Designing a minibinder for a Reichenbachiella antitoxin

The target is a putative toxin-antitoxin system antitoxin component of the TIGR02293 family from Reichenbachiella, possibly a single domain of it.

Target sequence: MNSRTWFNKRNISFNYANYFVHLCMAYKTSEILNLIHDPAIRYQKAHEGITKLDFLAVVSMTGMNLKEFSNLLPVTRRTLEKVKDKELINASVSDRILQIAALYQYGEEVLGSIPAFQSWLKSDLLALANKKPYDFLSNSTGLSLVEDLLGRIEHGVYS

Starting binder, 64 residues: PSMKQKLEMTGDMIQDVVHENPDNDDADELAEMVRQRLAASPDLTPRDVRSLTRRAARFLRLLQ

The predicted pose of the binder on its target:
């Protein structure tokens, strides 16, 4: 049986037109994506909670689909499906979303592109006992570990 | 039409295509149906059709 998603095409109540316009308008001028480089602002936004549209902007930036991104989050799909368009996502989930977003922006900066970072995330690394950096993205400690690995690459200490 | 109006037209077409094809879960097939509607619009240039189709395809893949 196919798993459900927030934006399953069989969900007649979902406003595809509204989300399409909002995502297209947000891509180049998304306030959330311009703010997360500062850890203090990131903390504040996580504490307040982000909107579902902010979440979708993050997912789009990473190049993942909703299923892939949601697997990195500490909540059920049902919980995420219940969030209304302008309702704030709880602080714990918002924090994880913003941590992942910040990591992707850093990975893009270090490796040159989001596709290059995705490819690196899915490669087996000797520094990780032949595990993939992607396998570490589901908690805060793992995200910090991957951030550290990127720092080693950026400063000429390759792993 | 303005870029915002073009996006709104495209979003309406996406909505229609998705609702008219409830059993189709192939994002690329749905995007081609959107492209056909965009190409039929007298208000859109071929460059508009290419650009809006790419955006529609990306959006539909995001939802898979």
């Amino acid at each position: 049986m196919n798993s459900r998603t927030w934006f399953n095409k069989r969900n007649i109540s979902f406003n595809y037109a509204n989300y399409f316009v909002h995502l297209c308008m947000a891509y180049k001028t998304s306030e959330i994506l311009n703010l997360i480089h500062d850890p203090a602002i990131r903390y504040q936004k996580a504490h307040e909670g982000i909107t579902k549209l902010d979440f979708l902007a993050v997912v789009s930036m990473t190049g993942m689909n909703l299923k892939e991104f949601s697997n990195l989050l500490p909540v059920t799909r049902r919980t995420l499906e219940k969030v209304k368009d302008k309702e704030l996502i709880n602080a714990s989930v918002s924090d994880r979303i913003l941590q992942i977003a910040a990591l992707y922006q850093y990975g893009e900066e270090v490796l040159g592109s989001i596709p290059a970072f995705q490819s690196w995330l899915k490669s087996d690394l000797l520094a990780l006992a032949n595990k993939k950096p992607y396998d570490f993205l589901s908690n805060s400690t793992g995200l910090s570990l991957v951030e550290d690995l990127l720092g080693r690459i950026e400063h000429g200490v390759y792993s | 039409p303005s870029m915002k109006q073009k996006l709104e037209m495209t979003g309406d077409m996406i909505q229609d295509v998705v609702h008219e094809n409830p059993d189709n879960d192939d994002a690329d097939e749905l995007a081609e149906m959107v492209r056909q509607r965009l190409a039929a619009s007298p208000d859109l240039t071929p460059r508009d059709v290419r650009s809006l189709t790419r955006r529609a395809a990306r959006f539909l893949r995001l939802l898979q």

All structures and outcomes here are computed predictions, not measurements from an assay.

Step 1. True or false: the L63R variant is predicted to bind less tightly than the starting binder.

Result: True, and by a wide margin. Leu63, in the binder's third helix, rests against the target's Phe7 and Tyr16. With arginine there, the binder cannot be placed reliably, probably because a charged side chain suits this aromatic patch poorly. The starting binder remains the parent sequence.

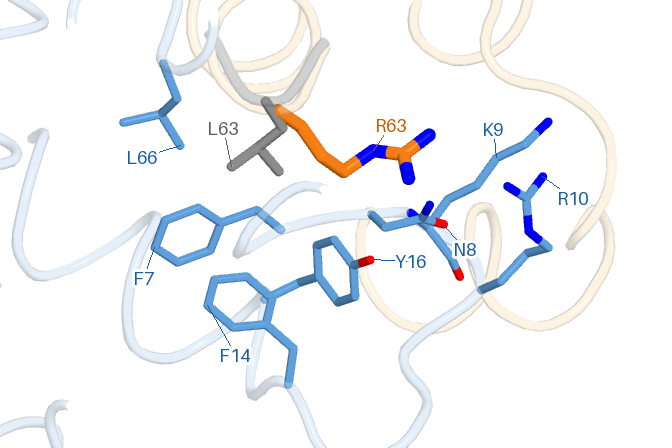
L63R laid onto the parent's pose near target Phe7, Phe14, Tyr16 and Leu66, with the old side chain gray, the new one orange and target residues blue. Throughout, dashed lines are the polar contacts of just the one model drawn; the text counts only contacts that most of the models share.

Step 2. Does E8L + I14K + V18K + R55Y improve predicted binding, or is it a liability?

Result: It is a severe liability. In the parent, Glu8 meets target Val21, Ile14 meets target Phe20, Val18 meets target Lys9 and Tyr16, and Arg55 meets target Phe20 and Cys24. The variant has no dependable binding position. Two lysines in place of hydrophobic contacts are a plausible cause, but the four substitutions cannot be separated.

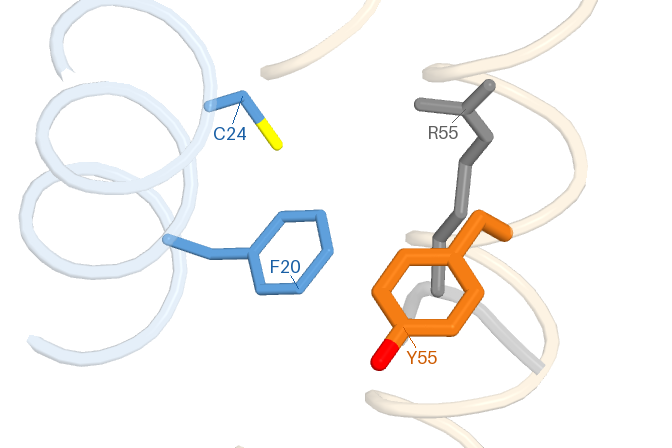
R55Y beside target Phe20 and Cys24.

Step 3. Determine whether predicted binding rises after L7V + I14H + H19V + L62R.

Result: No, it falls steeply. Binder Leu7 normally lies against target Phe20, Cys24 and Met25, Ile14 against target Phe20, and Leu62 against target Val59, while binder His19 is peripheral. Shrinking one hydrophobic contact and making two others polar may together explain why no convincing complex emerges.

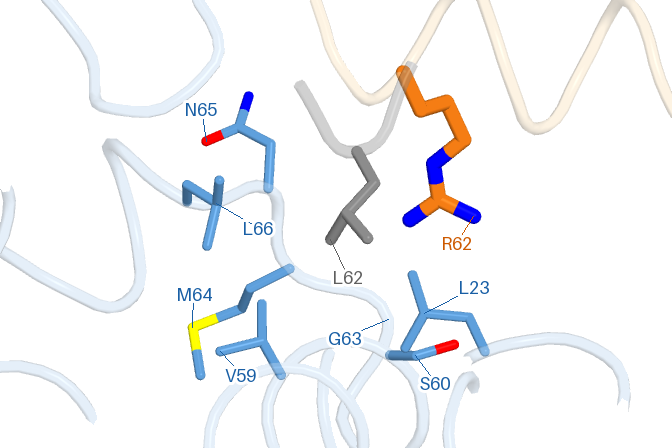
L62R laid onto the parent's pose near target Leu23, Val59, Ser60 and Leu66.

Step 4. Thinking about L63M for the binder: is it worth it?

Result: Probably, yes. A large gain in binding is predicted. Leucine touches target Phe7 and Tyr16, whereas methionine keeps Tyr16, gives up Phe7 and reaches Phe14, Leu56 and Leu66. The backbones of binder Met63 and Gln64 also gain hydrogen bonds to target Arg77. Methionine is flexible like arginine but uncharged, which likely lets it settle among these hydrophobic residues. This variant becomes the parent sequence.

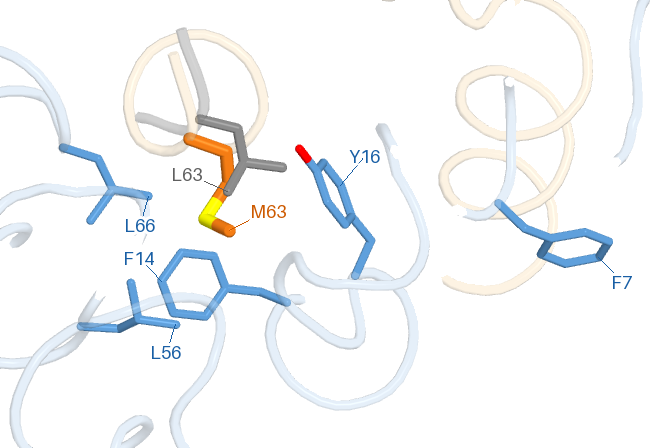
L63M among target Phe7, Phe14, Tyr16, Leu56 and Leu66.

Step 5. What is the predicted binding verdict on E8P + N24A + R55M + R58Q?

Result: Unfavorable, with much weaker binding expected. Binder Pro8 contacts target Val21 more fully than Glu8 does, and Met55 keeps the arginine's contacts with target Phe20 and Cys24. Binder positions 24 and 58 have little contact either way. Elsewhere, binder Ile14 leaves target Tyr16, and Met63 loses its bond to target Arg77. Proline may strain the first helix, but no single cause is isolated.

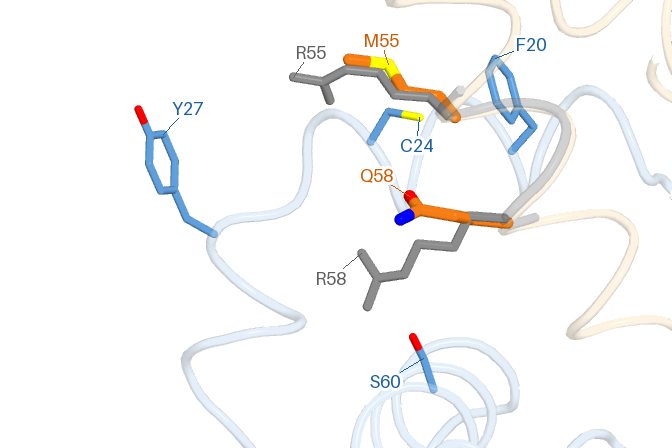
R55M and R58Q near target Phe20, Cys24, Tyr27 and Ser60.

Step 6. True or false: the R58P variant is predicted to bind less tightly than the parent sequence.

Result: True, it is expected to bind less tightly. Binder Arg58 only grazes target Ser60, and proline makes no lasting contact. So small a loss explains little. More likely, proline, which lacks a backbone NH, disturbs the third helix next to the binder's Phe59.

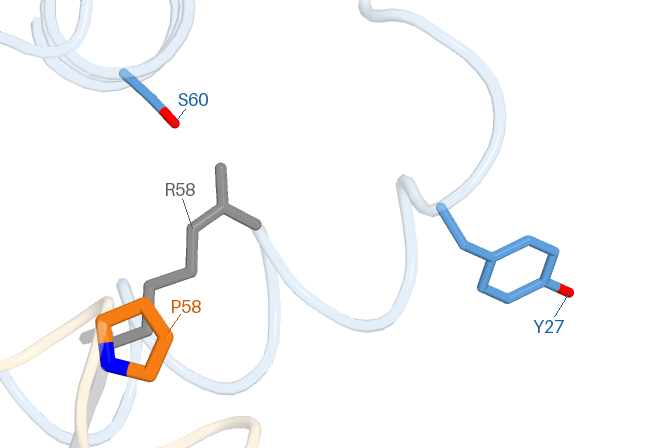
R58P near target Tyr27 and Ser60.

Step 7. Does F59Y improve predicted binding, or is it a liability?

Result: It is a liability. Binder Phe59 nestles among target Tyr16, Tyr19, Phe20 and Leu23. Tyrosine keeps all four contacts and adds a hydrogen bond to the backbone of Tyr16. That bond may not repay the cost of taking a hydroxyl out of water and fitting it into a hydrophobic site.

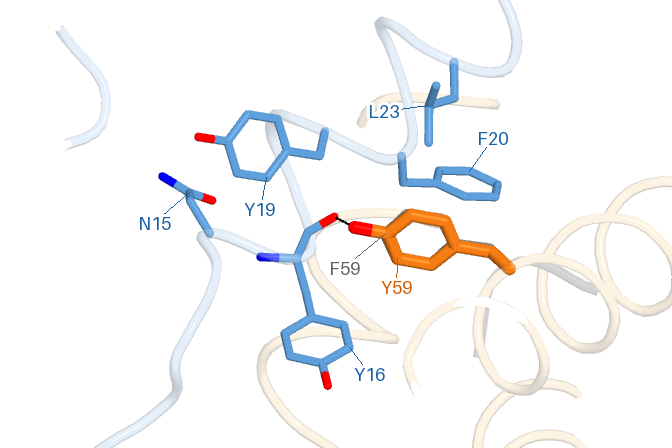
F59Y among target Tyr16, Tyr19, Phe20 and Leu23.

Step 8. Determine whether predicted binding rises after D12N + Q15I + F59L + R61H.

Result: No, it drops sharply, and the binder's position becomes uncertain. Binder Asp12 and Arg61 are marginal contacts, but Gln15 hydrogen-bonds to the backbone of target Tyr16 and Ala17, which isoleucine's side chain cannot do. Leucine also offers less surface than the binder's Phe59 ring. Either change could contribute.

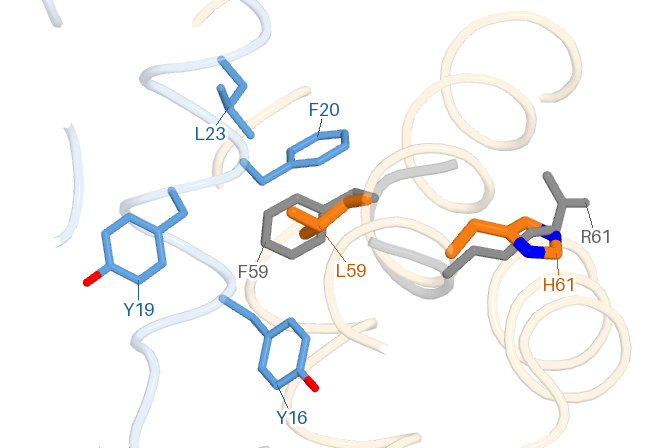
F59L and R61H, with target Tyr16, Tyr19, Phe20 and Leu23.

Step 9. Would V18Q be worth making in the binder?

Result: Not for binding, as no change is expected. Valine and glutamine both lean on target Tyr16 from the first helix. The position seems open enough to accept a neutral polar group. The parent sequence keeps Val18.

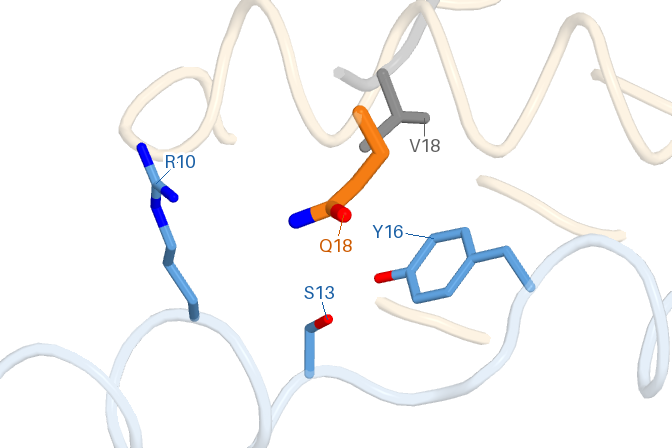
V18Q near target Arg10, Ser13 and Tyr16.

Step 10. What is the predicted binding verdict on G11W?

Result: Unfavorable, with weaker binding expected. Binder Gly11 just brushes target Ala17 and Phe20. Tryptophan presses against Phe20 and the binder shifts. Its Leu7 gains target Val21, but its Ile14 loses target Tyr16 and its Gln15 loses both hydrogen bonds to the target's backbone. Glycine apparently leaves room for the first helix to approach closely.

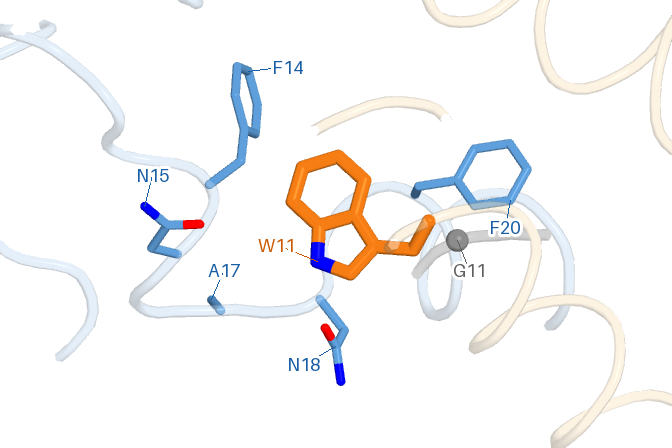
G11W near target Asn15, Ala17 and Phe20.

Step 11. True or false: the N24D variant is predicted to bind less tightly than the parent sequence.

Result: False; modelled binding is roughly equal. Neither asparagine nor aspartate at this binder loop position holds on to the target, so the added charge has no steady partner. Binder Pro22 gains a contact with target Lys9 without evident benefit. The parent sequence is unchanged.

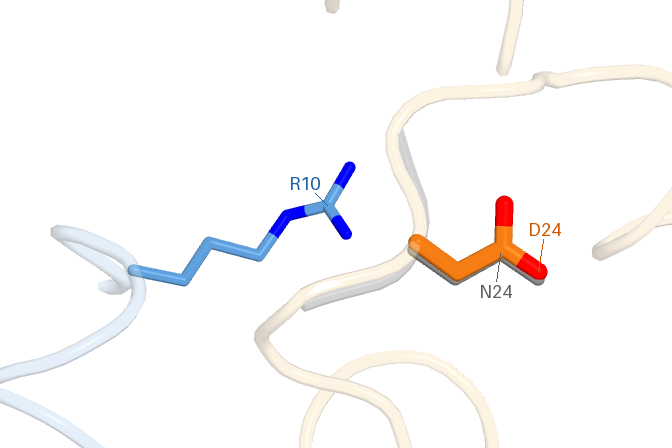
N24D near target Arg10.

Step 12. Does G11L improve predicted binding, or is it a liability?

Result: It is a major liability. Binder Gly11 faces target Ala17 and Phe20, and with leucine there no trustworthy complex is found. Both bulky replacements fare poorly, which suggests crowding, although the contacts do not explain why leucine does worse than the larger tryptophan.

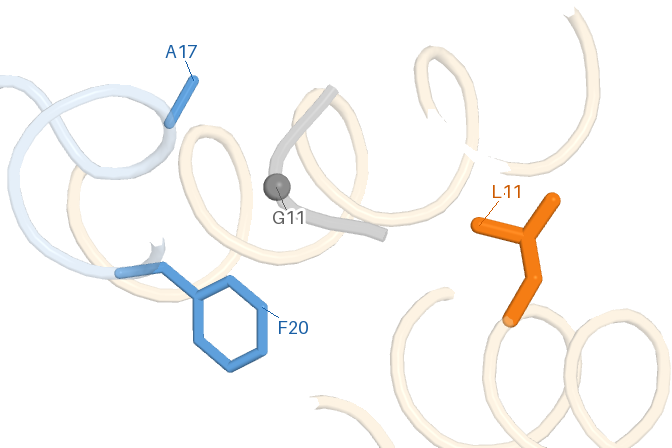
G11L laid onto the parent's pose beside target Ala17 and Phe20.

Step 13. Determine whether predicted binding rises after R61E.

Result: No, it stays flat. Both side chains only skim target Asn65, so reversing the charge seems to matter little. The binder gains hydrogen bonds to target Phe14 and Lys9, while its Ile14 loses target Tyr16 and its Met63 loses target Leu56. The parent sequence keeps Arg61.

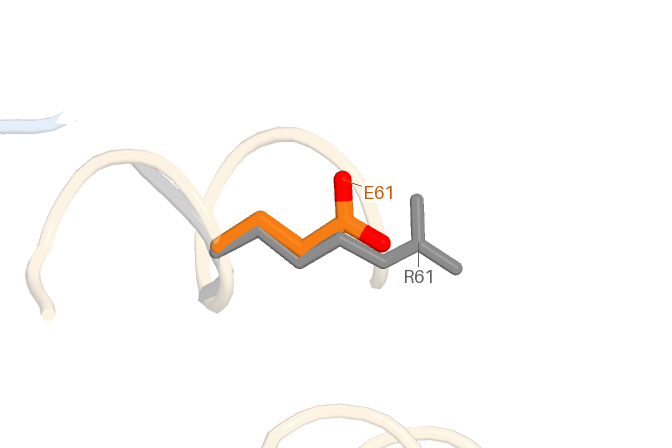
R61E, with no target residue close enough to be drawn.

Step 14. Thinking about R58V for the binder: is it worth it?

Result: Not for binding, which is predicted to stay about level. Valine gives up the faint contact with target Ser60, as proline does, supporting the idea that proline's problem lies in the backbone. Binder Gln15 gains a hydrogen bond to target Phe14, and Met63 gains target Phe7. The Tyr16 and Arg77 contacts lost in step 5 go here too, so they alone seem unlikely to explain that decline. The parent sequence keeps Arg58.

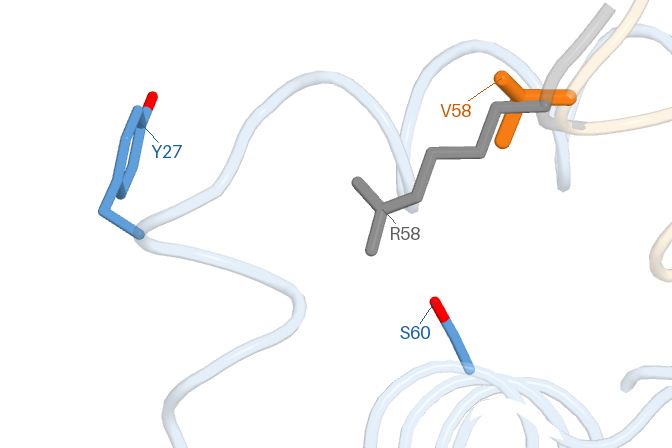
R58V near target Tyr27 and Ser60.

Step 15. What is the predicted binding verdict on Q64L?

Result: Unfavorable, with far weaker binding expected. Gln64, the binder's terminal residue, uses its backbone to hydrogen-bond with the backbone of target Lys67 and with target Arg77. Leucine loses both bonds and only brushes target Arg10 and Asn65. The side chain may therefore influence how the chain end sits in these polar surroundings.

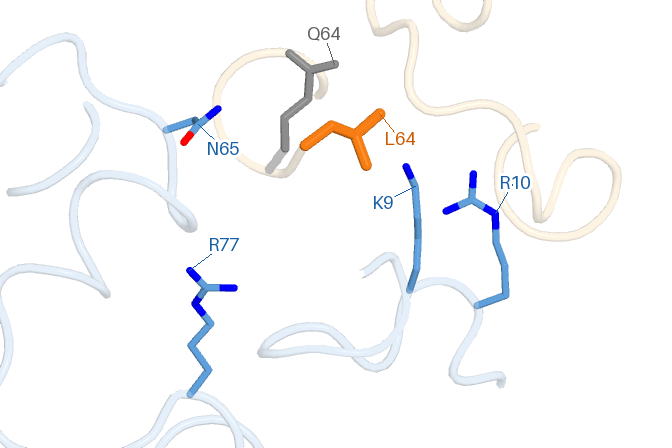
Q64L near target Lys9, Arg10, Asn65 and Arg77.

Step 16. True or false: the P22F variant is predicted to bind less tightly than the parent sequence.

Result: True, a looser hold is predicted. Neither residue at this binder loop position makes a stable target contact, though binder Met63 loses target Leu56. That also happens harmlessly in step 13, so the contacts leave the decline unexplained. Proline's rigidity may help shape the loop.

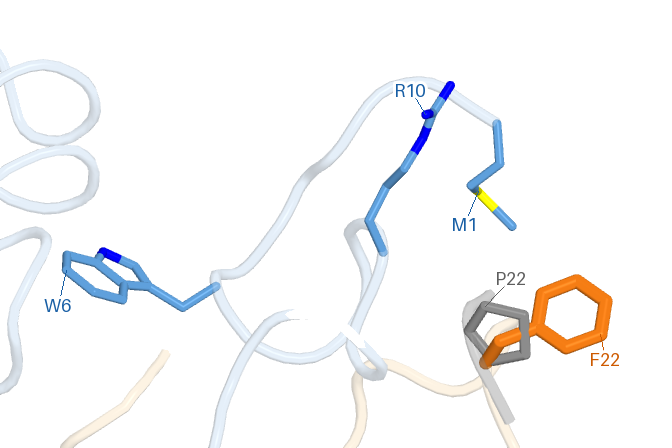
P22F near target Met1, Trp6 and Arg10.

Step 17. Does T10F + N21K + R58W + Q64H improve predicted binding, or is it a liability?

Result: It is a serious liability, leaving no credible binding arrangement. Binder Thr10 sits against target Phe20, where phenylalanine may be too large, and replacing Gln64 could again disturb the bonds to target Lys67 and Arg77. Binder Asn21 and Arg58 have little or no contact to lose. Blame cannot be assigned to any one substitution.

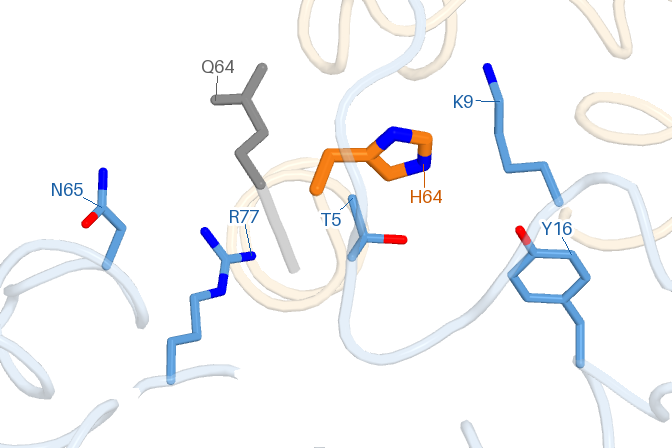
Q64H near target Lys9, Tyr16, Asn65 and Arg77.

Step 18. Determine whether predicted binding rises after H19D + T45N + R47A + L62M.

Result: Yes, it rises. Binder Met62 keeps leucine's contacts with target Val59 and Ser60 and its backbone hydrogen bond with target Leu66, and it also reaches target Leu23. Binder Asp19 gives up histidine's contact with target Trp6, while binder positions 45 and 47 have no steady contact before or after. Methionine's longer reach is an appealing explanation, but it is not tested alone. All four substitutions are carried forward.

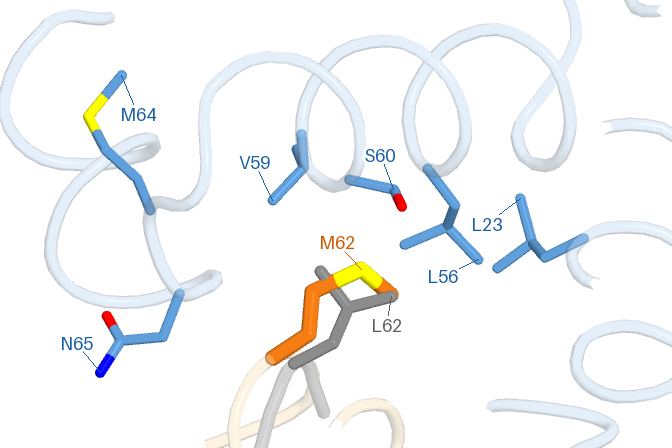
L62M near target Leu23, Leu56, Val59 and Ser60.

The best design overall carries H19D + T45N + R47A + L62M + L63M. Its interface is modelled with confidence, and it is predicted to bind much more tightly than the starting binder.

Final sequence: PSMKQKLEMTGDMIQDVVDENPDNDDADELAEMVRQRLAASPDLNPADVRSLTRRAARFLRMMQ

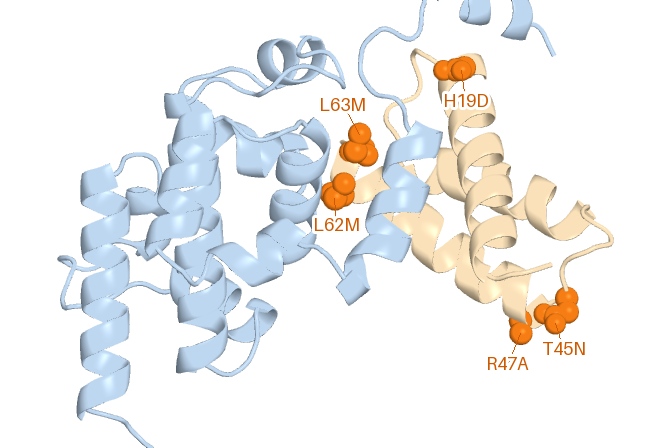
The whole final complex, with the target pale blue, the binder pale orange and the side chains that differ from the start as orange spheres.

The predictions favor a binder that covers the target's hydrophobic surface around Tyr16 and Phe20 with two helices. In the third helix, they favor phenylalanine at position 59, among target Tyr16, Tyr19, Phe20 and Leu23, and flexible, uncharged methionine at position 63, reaching target Phe14, Tyr16 and Leu66. Methionine at binder position 62 also fits, though its own contribution is uncertain. Glutamine is preferred over leucine at position 64, where the binder's backbone bonds to target Arg77.

In the first helix, the favored design keeps Leu7, Thr10 and Ile14 against target Phe20, with Gln15 hydrogen-bonding to the backbone of target Tyr16 and Ala17. These four are altered only in groups, so their individual importance is inferred. Binder position 11 does best as glycine. Binder Arg55 adds contact with target Phe20 and Cys24, and Asp23 forms a salt bridge with target Lys9.

The binder tolerates glutamine at 18, aspartate at 24, valine at 58 and glutamate at 61 without predicted gain. The predictions argue against bulk at its position 11, arginine at 63, a hydroxyl on the ring at 59, proline at 58 and phenylalanine in place of Pro22.